The target is a sporulation initiation factor Spo0A C-terminal domain-containing protein from an uncultured Intestinimonas species: MPMKMSHIEDELRAIGVTPRYRGYAQAALAIELVLEDNTRLCGIMKEVYWEVADLCGCSRYAVERNLRTISHRAWRAAPERLREIAGYPMSASPTASELIAILALYIRRQDAVLSPAAPAAPG

The starting binder is a nanobody: QVQLQESGGGLVQAGGSLRLSCAASGTIDDIRYVGWYRQAPGKERELVASILVFGLTKYADSVKGRFTISRDNAKNTVYLQMNSLKPEDTAVYYCAVSNGLSLRRPGSPSYWGQGTQVTVSS

This is the structural model for those sequences.
């Protein structure tokens, strides 16, 4: 697997999200889609959830529901880690879209540090 | 670059079985998606089955329960086992791959095989 997906999986594991959860693969796919094009965050239902749903063969509403469950699970398991990677105060569980954004933007920042030859292009 | 070669097509009686193979070669370290598509004369190409990273599979409703997609990473080969074939399954079958998940974007899937004919007689 490309380094990006293994990094996504490592960060999901670090917040208590493992393959045993129905939404695990959906979360990983959603994060990768945002890493491919971060403007997808501007219309997450259409630009992310619909595409994940199509990839998985389920409804986009099921994707949102499963990711909401993942978000609540991560908040209960690792609230301090979520605050750390988000970089801002949080007093409640993030929404599904906030979780995807937090993880994708964190991973992008980490990849930029590890690959400094490419930091000139905002993306 | 990725080169794709389909094999295993042919003529078969209704109710019979075929196993299609798609062998990938070249630079293949970014393949995230493999799909089998088919196109019958006068019809639009349609997705039949796909397999993603994580091993997630998806099937067209018309083939569920009859077709099985699988992947052998050691051989860089994807298979389509087609059972209980019907005359309606007659088509050219193509394998296609993508090195990203954004399949709704123009130019996806990124690489296509040349196709293999499947003909199901009644």
């Amino acid at each position: 697997m490309p380094m990006k997906m293994s990094h996504i999986e490592d960060e999901l594991r670090a917040i208590g999200v493992t393959p045993r959860y129905r939404g695990y693969a959906q979360a990983a796919l959603a994060i990768e889609l945002v890493l491919e094009d971060n403007t997808r965050l501007c219309g997450i239902m259409k630009e992310v959830y619909w595409e994940v749903a199509d990839l998985c063969g389920c409804s986009r509403y099921a994707v949102e529901r499963n990711l909401r469950t993942i978000s609540h699970r991560a908040w209960r398991a690792a609230p301090e880690r979520l605050r750390e990677i988000a970089g801002y105060p949080m007093s409640a569980s993030p929404t599904a879209s906030e979780l995807i954004a937090i993880l994708a933007l964190y991973i992008r920042r980490q990849d930029a540090v590890l690959s400094p030859a490419a930091p000139a292009a905002p993306g | 670059q990725v080169q794709l070669q389909e094999s295993g097509g042919g003529l078969v009686q209704a109710g019979g079985s075929l196993r299609l193979s798609c062998a990938a070669s070249g630079t293949i370290d970014d393949i995230r998606y493999v799909g089998w598509y088919r196109q019958a004369p006068g019809k639009e190409r349609e997705l039949v089955a796909s397999i993603l990273v994580f091993g997630l599979t998806k099937y067209a409703d018309s083939v569920k329960g009859r077709f099985t997609i699988s992947r052998d990473n050691a051989k860089n080969t994807v298979y389509l086992q087609m059972n209980s074939l019907k005359p309606e399954d007659t088509a050219v079958y193509y394998c296609a791959v993508s090195n990203g998940l954004s399949l709704r974007r123009p130019g996806s899937p990124s690489y296509w095989g040349q196709g293999t004919q499947v003909t199901v007689s009644s």

The site spans the target's N-terminal loop, M1 to M5, and a helical surface where nonpolar residues such as A25, A28, L29 and L55 lie among the acids E9, E32, E36, E51 and D54. Residues are numbered sequentially along each chain, with no antibody scheme. Every structure and binding outcome here is a computer prediction, and none has been measured.

What happens with L103->G, in the binder's CDR3? The substitution is predicted to be harmful. The leucine rests against target L55, and the variant cannot be placed reliably. Glycine removes that nonpolar contact and loosens the backbone, either of which could matter.

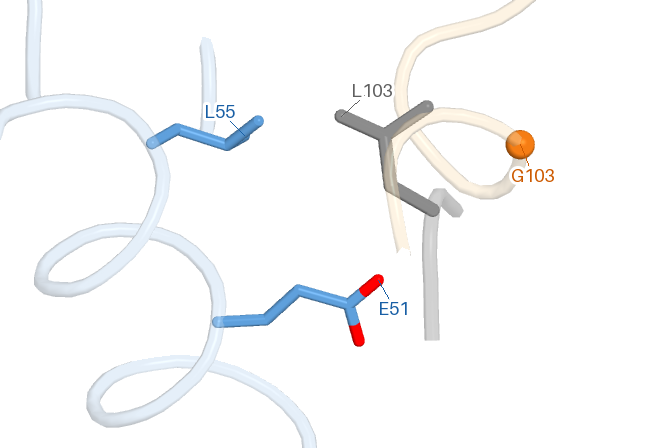
L103->G near target E51 and L55, overlaid on the earlier pose, with the old side chain gray, the new one orange and target residues blue. The close-ups each come from a single predicted structure, whose polar contacts are dashed; only those that persist from model to model count as bonds in the text.

How do R32->L, L52->Y, K58->Y and R104->M fare together? They are expected to hurt badly. Binder R32 and K58 form salt bridges with target E32 and D54, while binder L52 meets target L29 and L55, and binder R104 lies against target E51. No dependable pose remains. Stripping positive charge from an acidic site is a plausible cause, though no single substitution can be blamed.

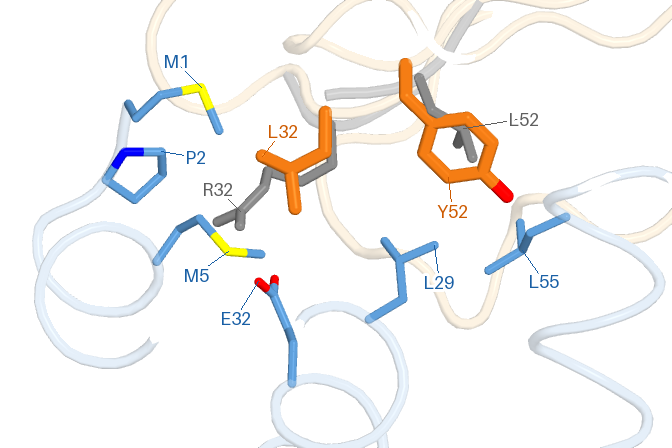
R32->L and L52->Y overlaid on the earlier pose, near target L29, E32 and L55.

What about L52->M alone? This is predicted to diminish binding. The CDR2 leucine sits against target L29 and L55, and with methionine the placement becomes uncertain. A branched side chain may fit these leucines better than a long, flexible one.

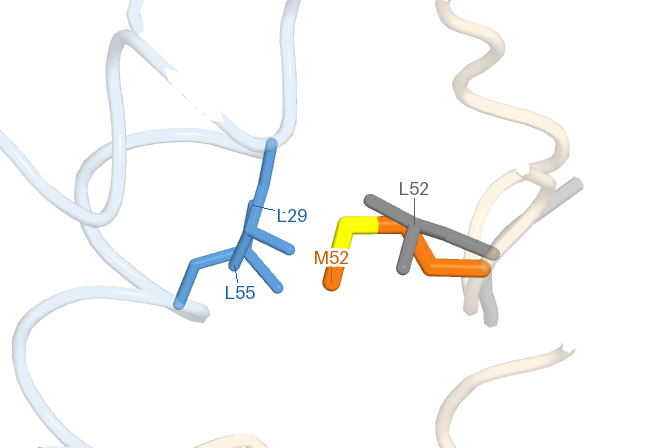
L52->M beside target L29 and L55.

How does D30->Y, in CDR1, turn out? It is expected to hurt. The aspartate only grazes target P2, and the tyrosine variant has no clear binding position. The ring may be too bulky beside the target's N-terminal loop.

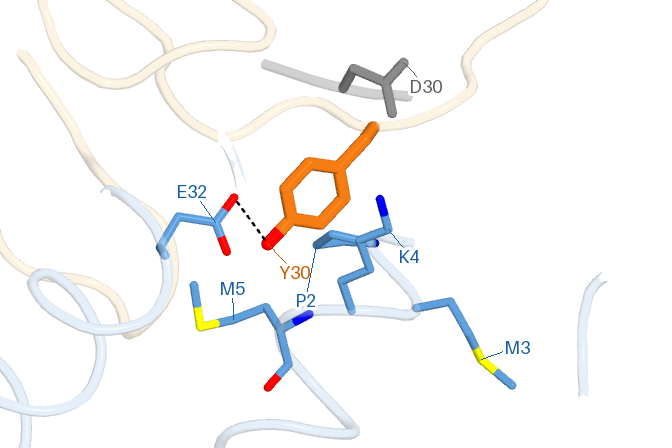
D30->Y with target P2 through M5 and E32.

And D30->S? Serine is predicted to be helpful, and this variant becomes the best design so far. The serine makes no lasting contact itself, but binder A24 and V34 now meet target M1, and binder V53 meets target M3. A small, neutral residue may let the target's N-terminus settle against the nanobody.

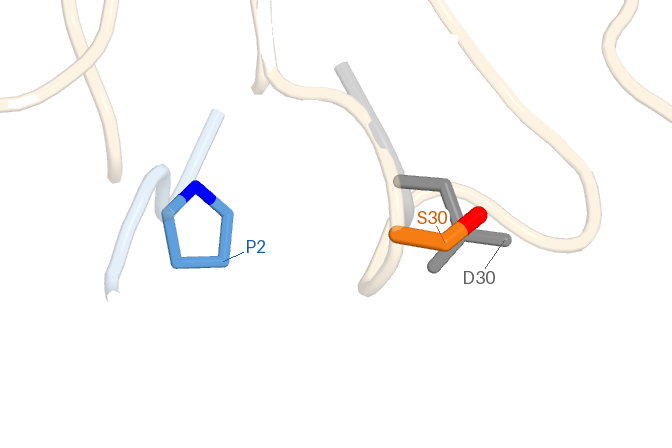
D30->S near target P2.

What does P109->A do in CDR3? It is predicted to be harmful. Neither residue holds the target, yet the pose moves. Binder L56 gains target A25 and binder R105 pairs with target E36 and E51, while the new contacts with target M1 and M3 disappear. The proline probably acts indirectly, by shaping its loop.

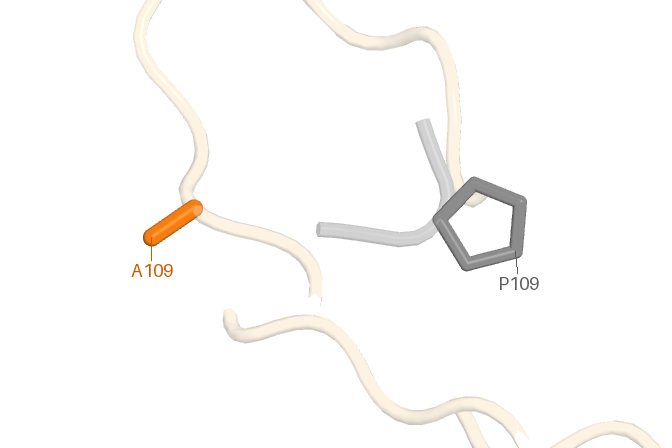
P109->A with the old binder overlaid on the new pose, and no target residue near enough to draw.

Does R32->K make a difference? Yes, it is predicted to boost binding, and it joins S30 in the best design so far. Like arginine, lysine lies against target E32 and forms a salt bridge with it. Elsewhere, binder V34 gains target M3, and binder R104 loses a salt bridge to target D54. The slimmer side chain may leave the target's loop more room while keeping the charge.

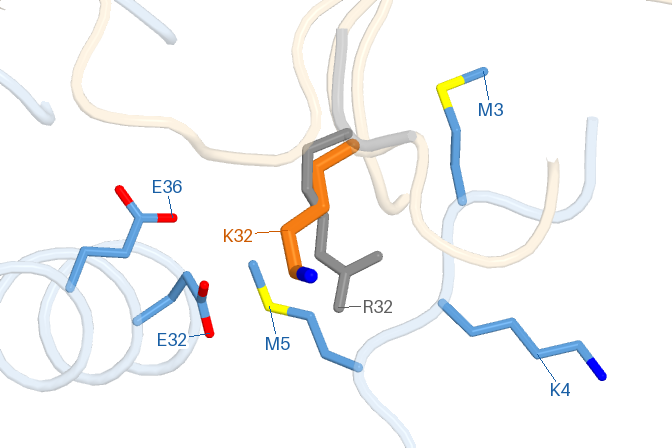
R32->K with target M3, K4, M5, E32 and E36.

What follows from I31->T, next door? A large drop in binding is predicted. The isoleucine nestles against target M1, a contact threonine fails to keep. The pose shifts, binder A24 loses target M1, and binder V34 loses target M1 and M3. A smaller, polar residue seems to undo the hydrophobic cluster around these methionines.

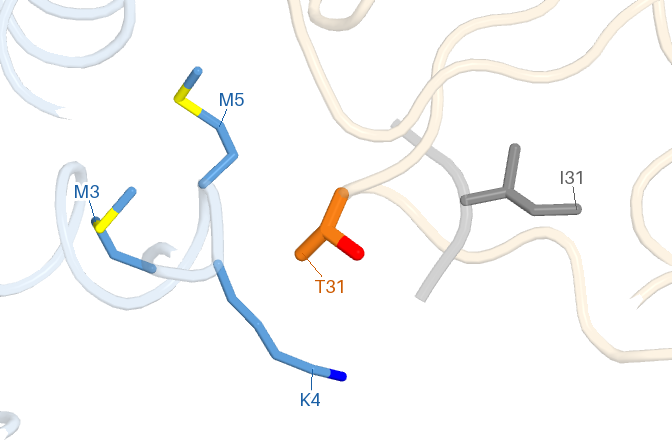
I31->T near target M3, K4 and M5, with the old binder overlaid on the new pose.

How does the combination of D29->G, I51->R, T57->G and N99->Y behave? It is predicted to be very harmful. The original residues only brush target P2, M3, C56 and E36, respectively, yet the variant has no trustworthy pose. Such light contacts do not explain the result. Disturbed loop shapes might, but the substitutions cannot be separated.

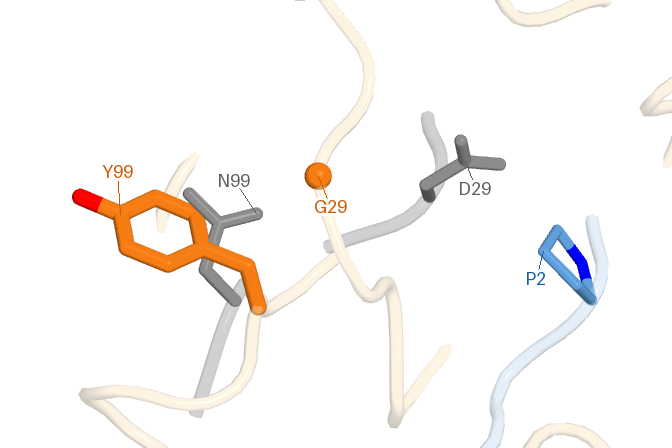
D29->G and N99->Y overlaid on the earlier pose, with target P2.

What comes of L56->V, in CDR2? It is predicted to be harmless but no better, so leucine stays. The leucine skims target A25, L29 and C56, whereas valine sits more fully against that cysteine. Binder S102 gains a hydrogen bond to target E51, but binder I31, F54 and L101 lose target M1, A25 and L55, respectively. The gains and losses appear to cancel.

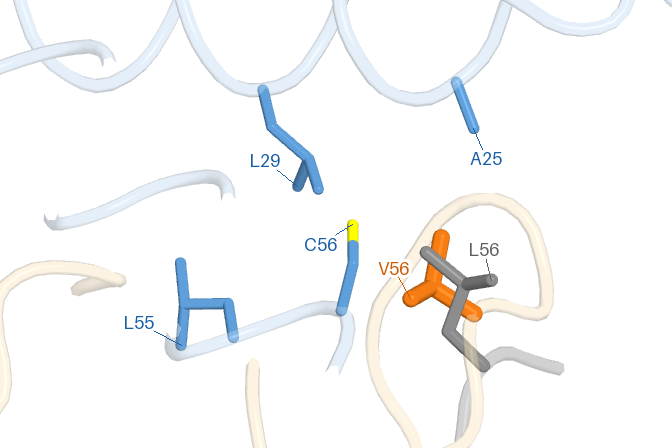
L56->V with target A25, L29, L55 and C56.

What does the added hydroxyl of F54->Y do? In this variant it is expected to hurt. The phenylalanine fills a patch formed by target M5, E9, Y24, A25 and A28. Tyrosine keeps target E9 and A28 but trades the rest for target L29 and a hydrogen bond to target E32, and binder V34 loses target M3. Here the hydroxyl may draw the ring out of its seat.

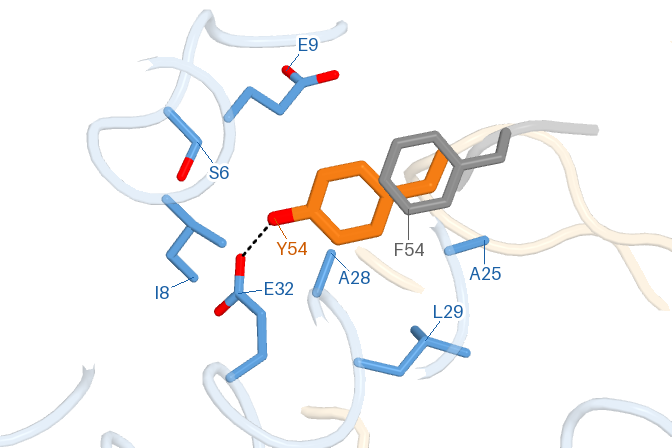
F54->Y among target E9, A25, A28, L29 and E32.

How does G100->Q fare in CDR3? It is predicted to diminish binding sharply. Glutamine presses against target E36, which glycine only approaches, but neighboring binder L101 loses target L55. The loop may need glycine's small size or backbone freedom.

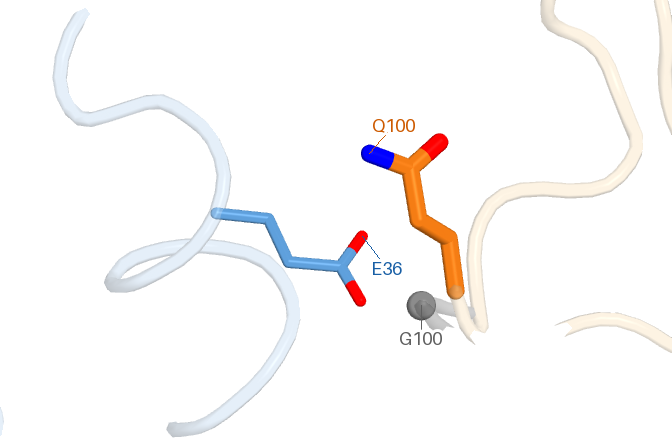
G100->Q beside target E36.

What is the effect of V34->S? It is expected to hurt a great deal. The valine touches target M1 and M3, and with serine no convincing complex emerges. As at binder position 31, a small polar group is probably a poor partner for methionine.

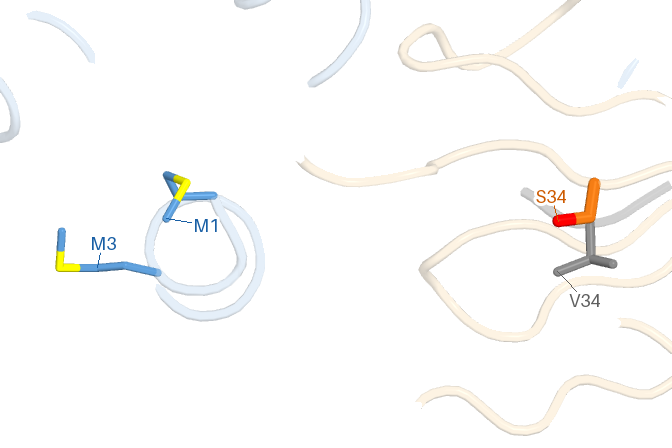
V34->S with target M1 and M3.

What about K32->H? Histidine is predicted to be strongly harmful. The lysine forms a salt bridge with target E32, and the variant's pose is unresolved. Histidine is shorter and mostly uncharged at neutral pH, so it probably cannot make the pairing that both lysine and arginine do.

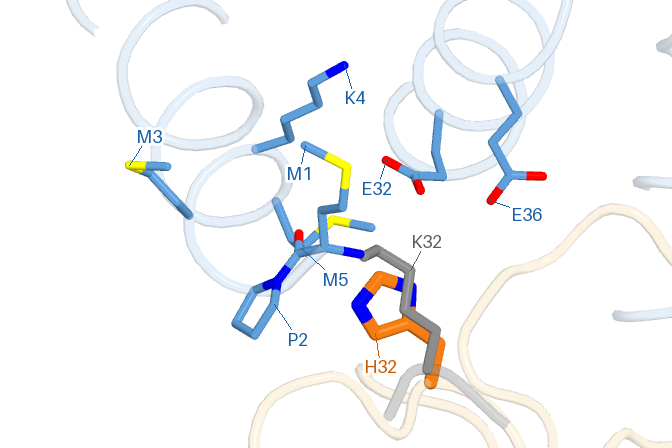
K32->H with target M1 through M5, E32 and E36.

Back in CDR2, what does L56->G do? Predicted binding falls steeply. The leucine's light contacts with target A25, L29 and C56 vanish. Binder K32 gains target M5 and binder F54 gains target L29, but binder V34 loses target M3. Since valine is tolerated, this position may need some nonpolar bulk, or a stiffer backbone than glycine gives.

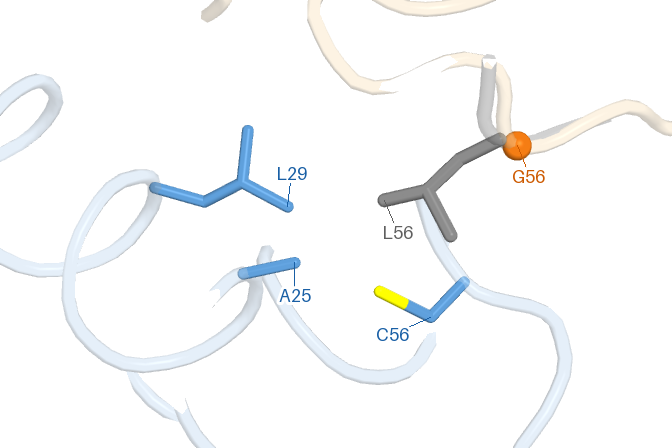
L56->G with target A25, L29 and C56.

What happens when F54->Y comes with G55->D, R105->N and P106->R? The set is expected to help, and all of it enters the best design so far. This time the tyrosine keeps the phenylalanine's whole patch and adds a hydrogen bond to target E9. Binder positions 55, 105 and 106 had no persistent contacts. Binder D55 still has none, but binder N105 hydrogen-bonds to target E36, and binder R106 forms a salt bridge with target D54 while lying against target L55.

Elsewhere, binder K32 gains target M5 and binder L56 settles against target C56, while binder L101 loses target L29, L33 and L55. The new polar partners suit this acidic surface, but none can take the credit alone. Tyrosine by itself is predicted to hurt, so its effect seems to depend on the accompanying substitutions.

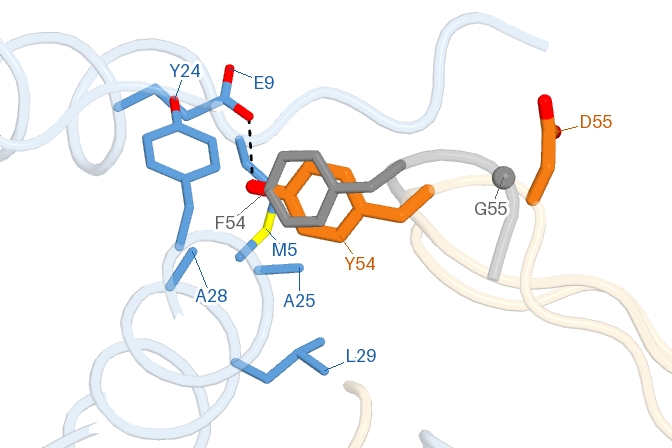
F54->Y and G55->D with target M5, E9, Y24, A25, A28 and L29.

How do I28->P, Y33->M, N99->L and L101->F do as a group? They are predicted to be harmful. Proline loosens the isoleucine's contact with target P2, and binder positions 33 and 99 lose faint contacts with target M3 and E36. Binder F101 keeps the leucine's contact with target E32 and backbone hydrogen bond to target E36, and adds target M5 and L29.

Binder N73 gains target M1, and binder K32 hydrogen-bonds to the backbone of target K4 but leaves target M5 and E32. Losing that salt bridge may be the main cost, though which substitution causes it is unknown.

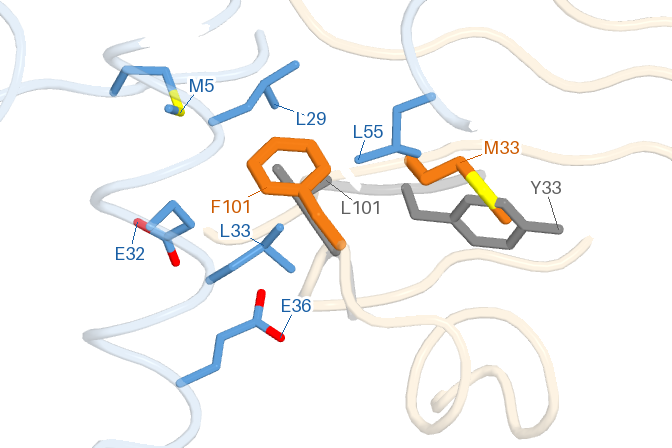
L101->F and Y33->M with target M5, L29, E32, L33, E36 and L55.

The best design overall carries D30->S, R32->K, F54->Y, G55->D, R105->N and P106->R. It has a confidently modelled interface and is predicted to bind far better than the starting nanobody.

Its sequence is: QVQLQESGGGLVQAGGSLRLSCAASGTIDSIKYVGWYRQAPGKERELVASILVYDLTKYADSVKGRFTISRDNAKNTVYLQMNSLKPEDTAVYYCAVSNGLSLRNRGSPSYWGQGTQVTVSS

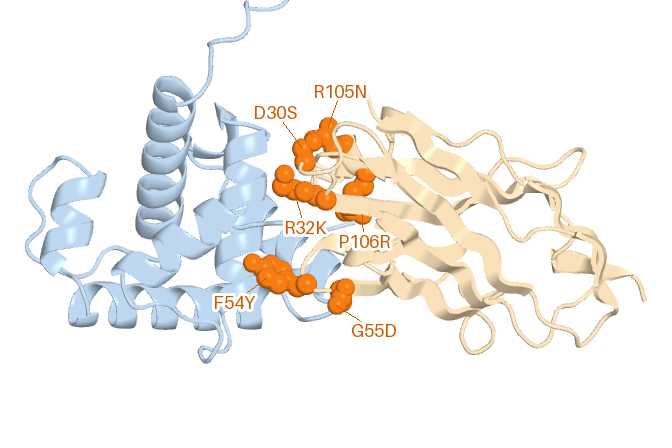
The final complex, with the target pale blue, the binder pale orange and side chains that differ from the start as orange spheres.

So what does this target want from a binder? The predictions favor a hydrophobic cradle for target M1 and M3, built from binder I31, V34 and V53 with framework A24 and V78, while framework R71 and N73 hydrogen-bond to the target's N-terminal backbone. Nearby, they prefer a small, neutral residue at binder position 30. On the helices, they favor leucine at binder position 52, a branched nonpolar residue at 56 and an aromatic ring at 54, with tyrosine favored only alongside its companion substitutions.

For the acids, the predictions favor a long, positive side chain at binder position 32, preferably lysine, facing target E32. In the best design, binder L101, S102 and N105 hydrogen-bond to target E36, and binder K58 and R106 engage target D54. They argue against small polar residues at binder positions 31 and 34, tyrosine at 30, histidine at 32 and glycine at 56 or 103. They also favor keeping binder G100 and P109, which seem to matter for loop shape despite making little or no contact.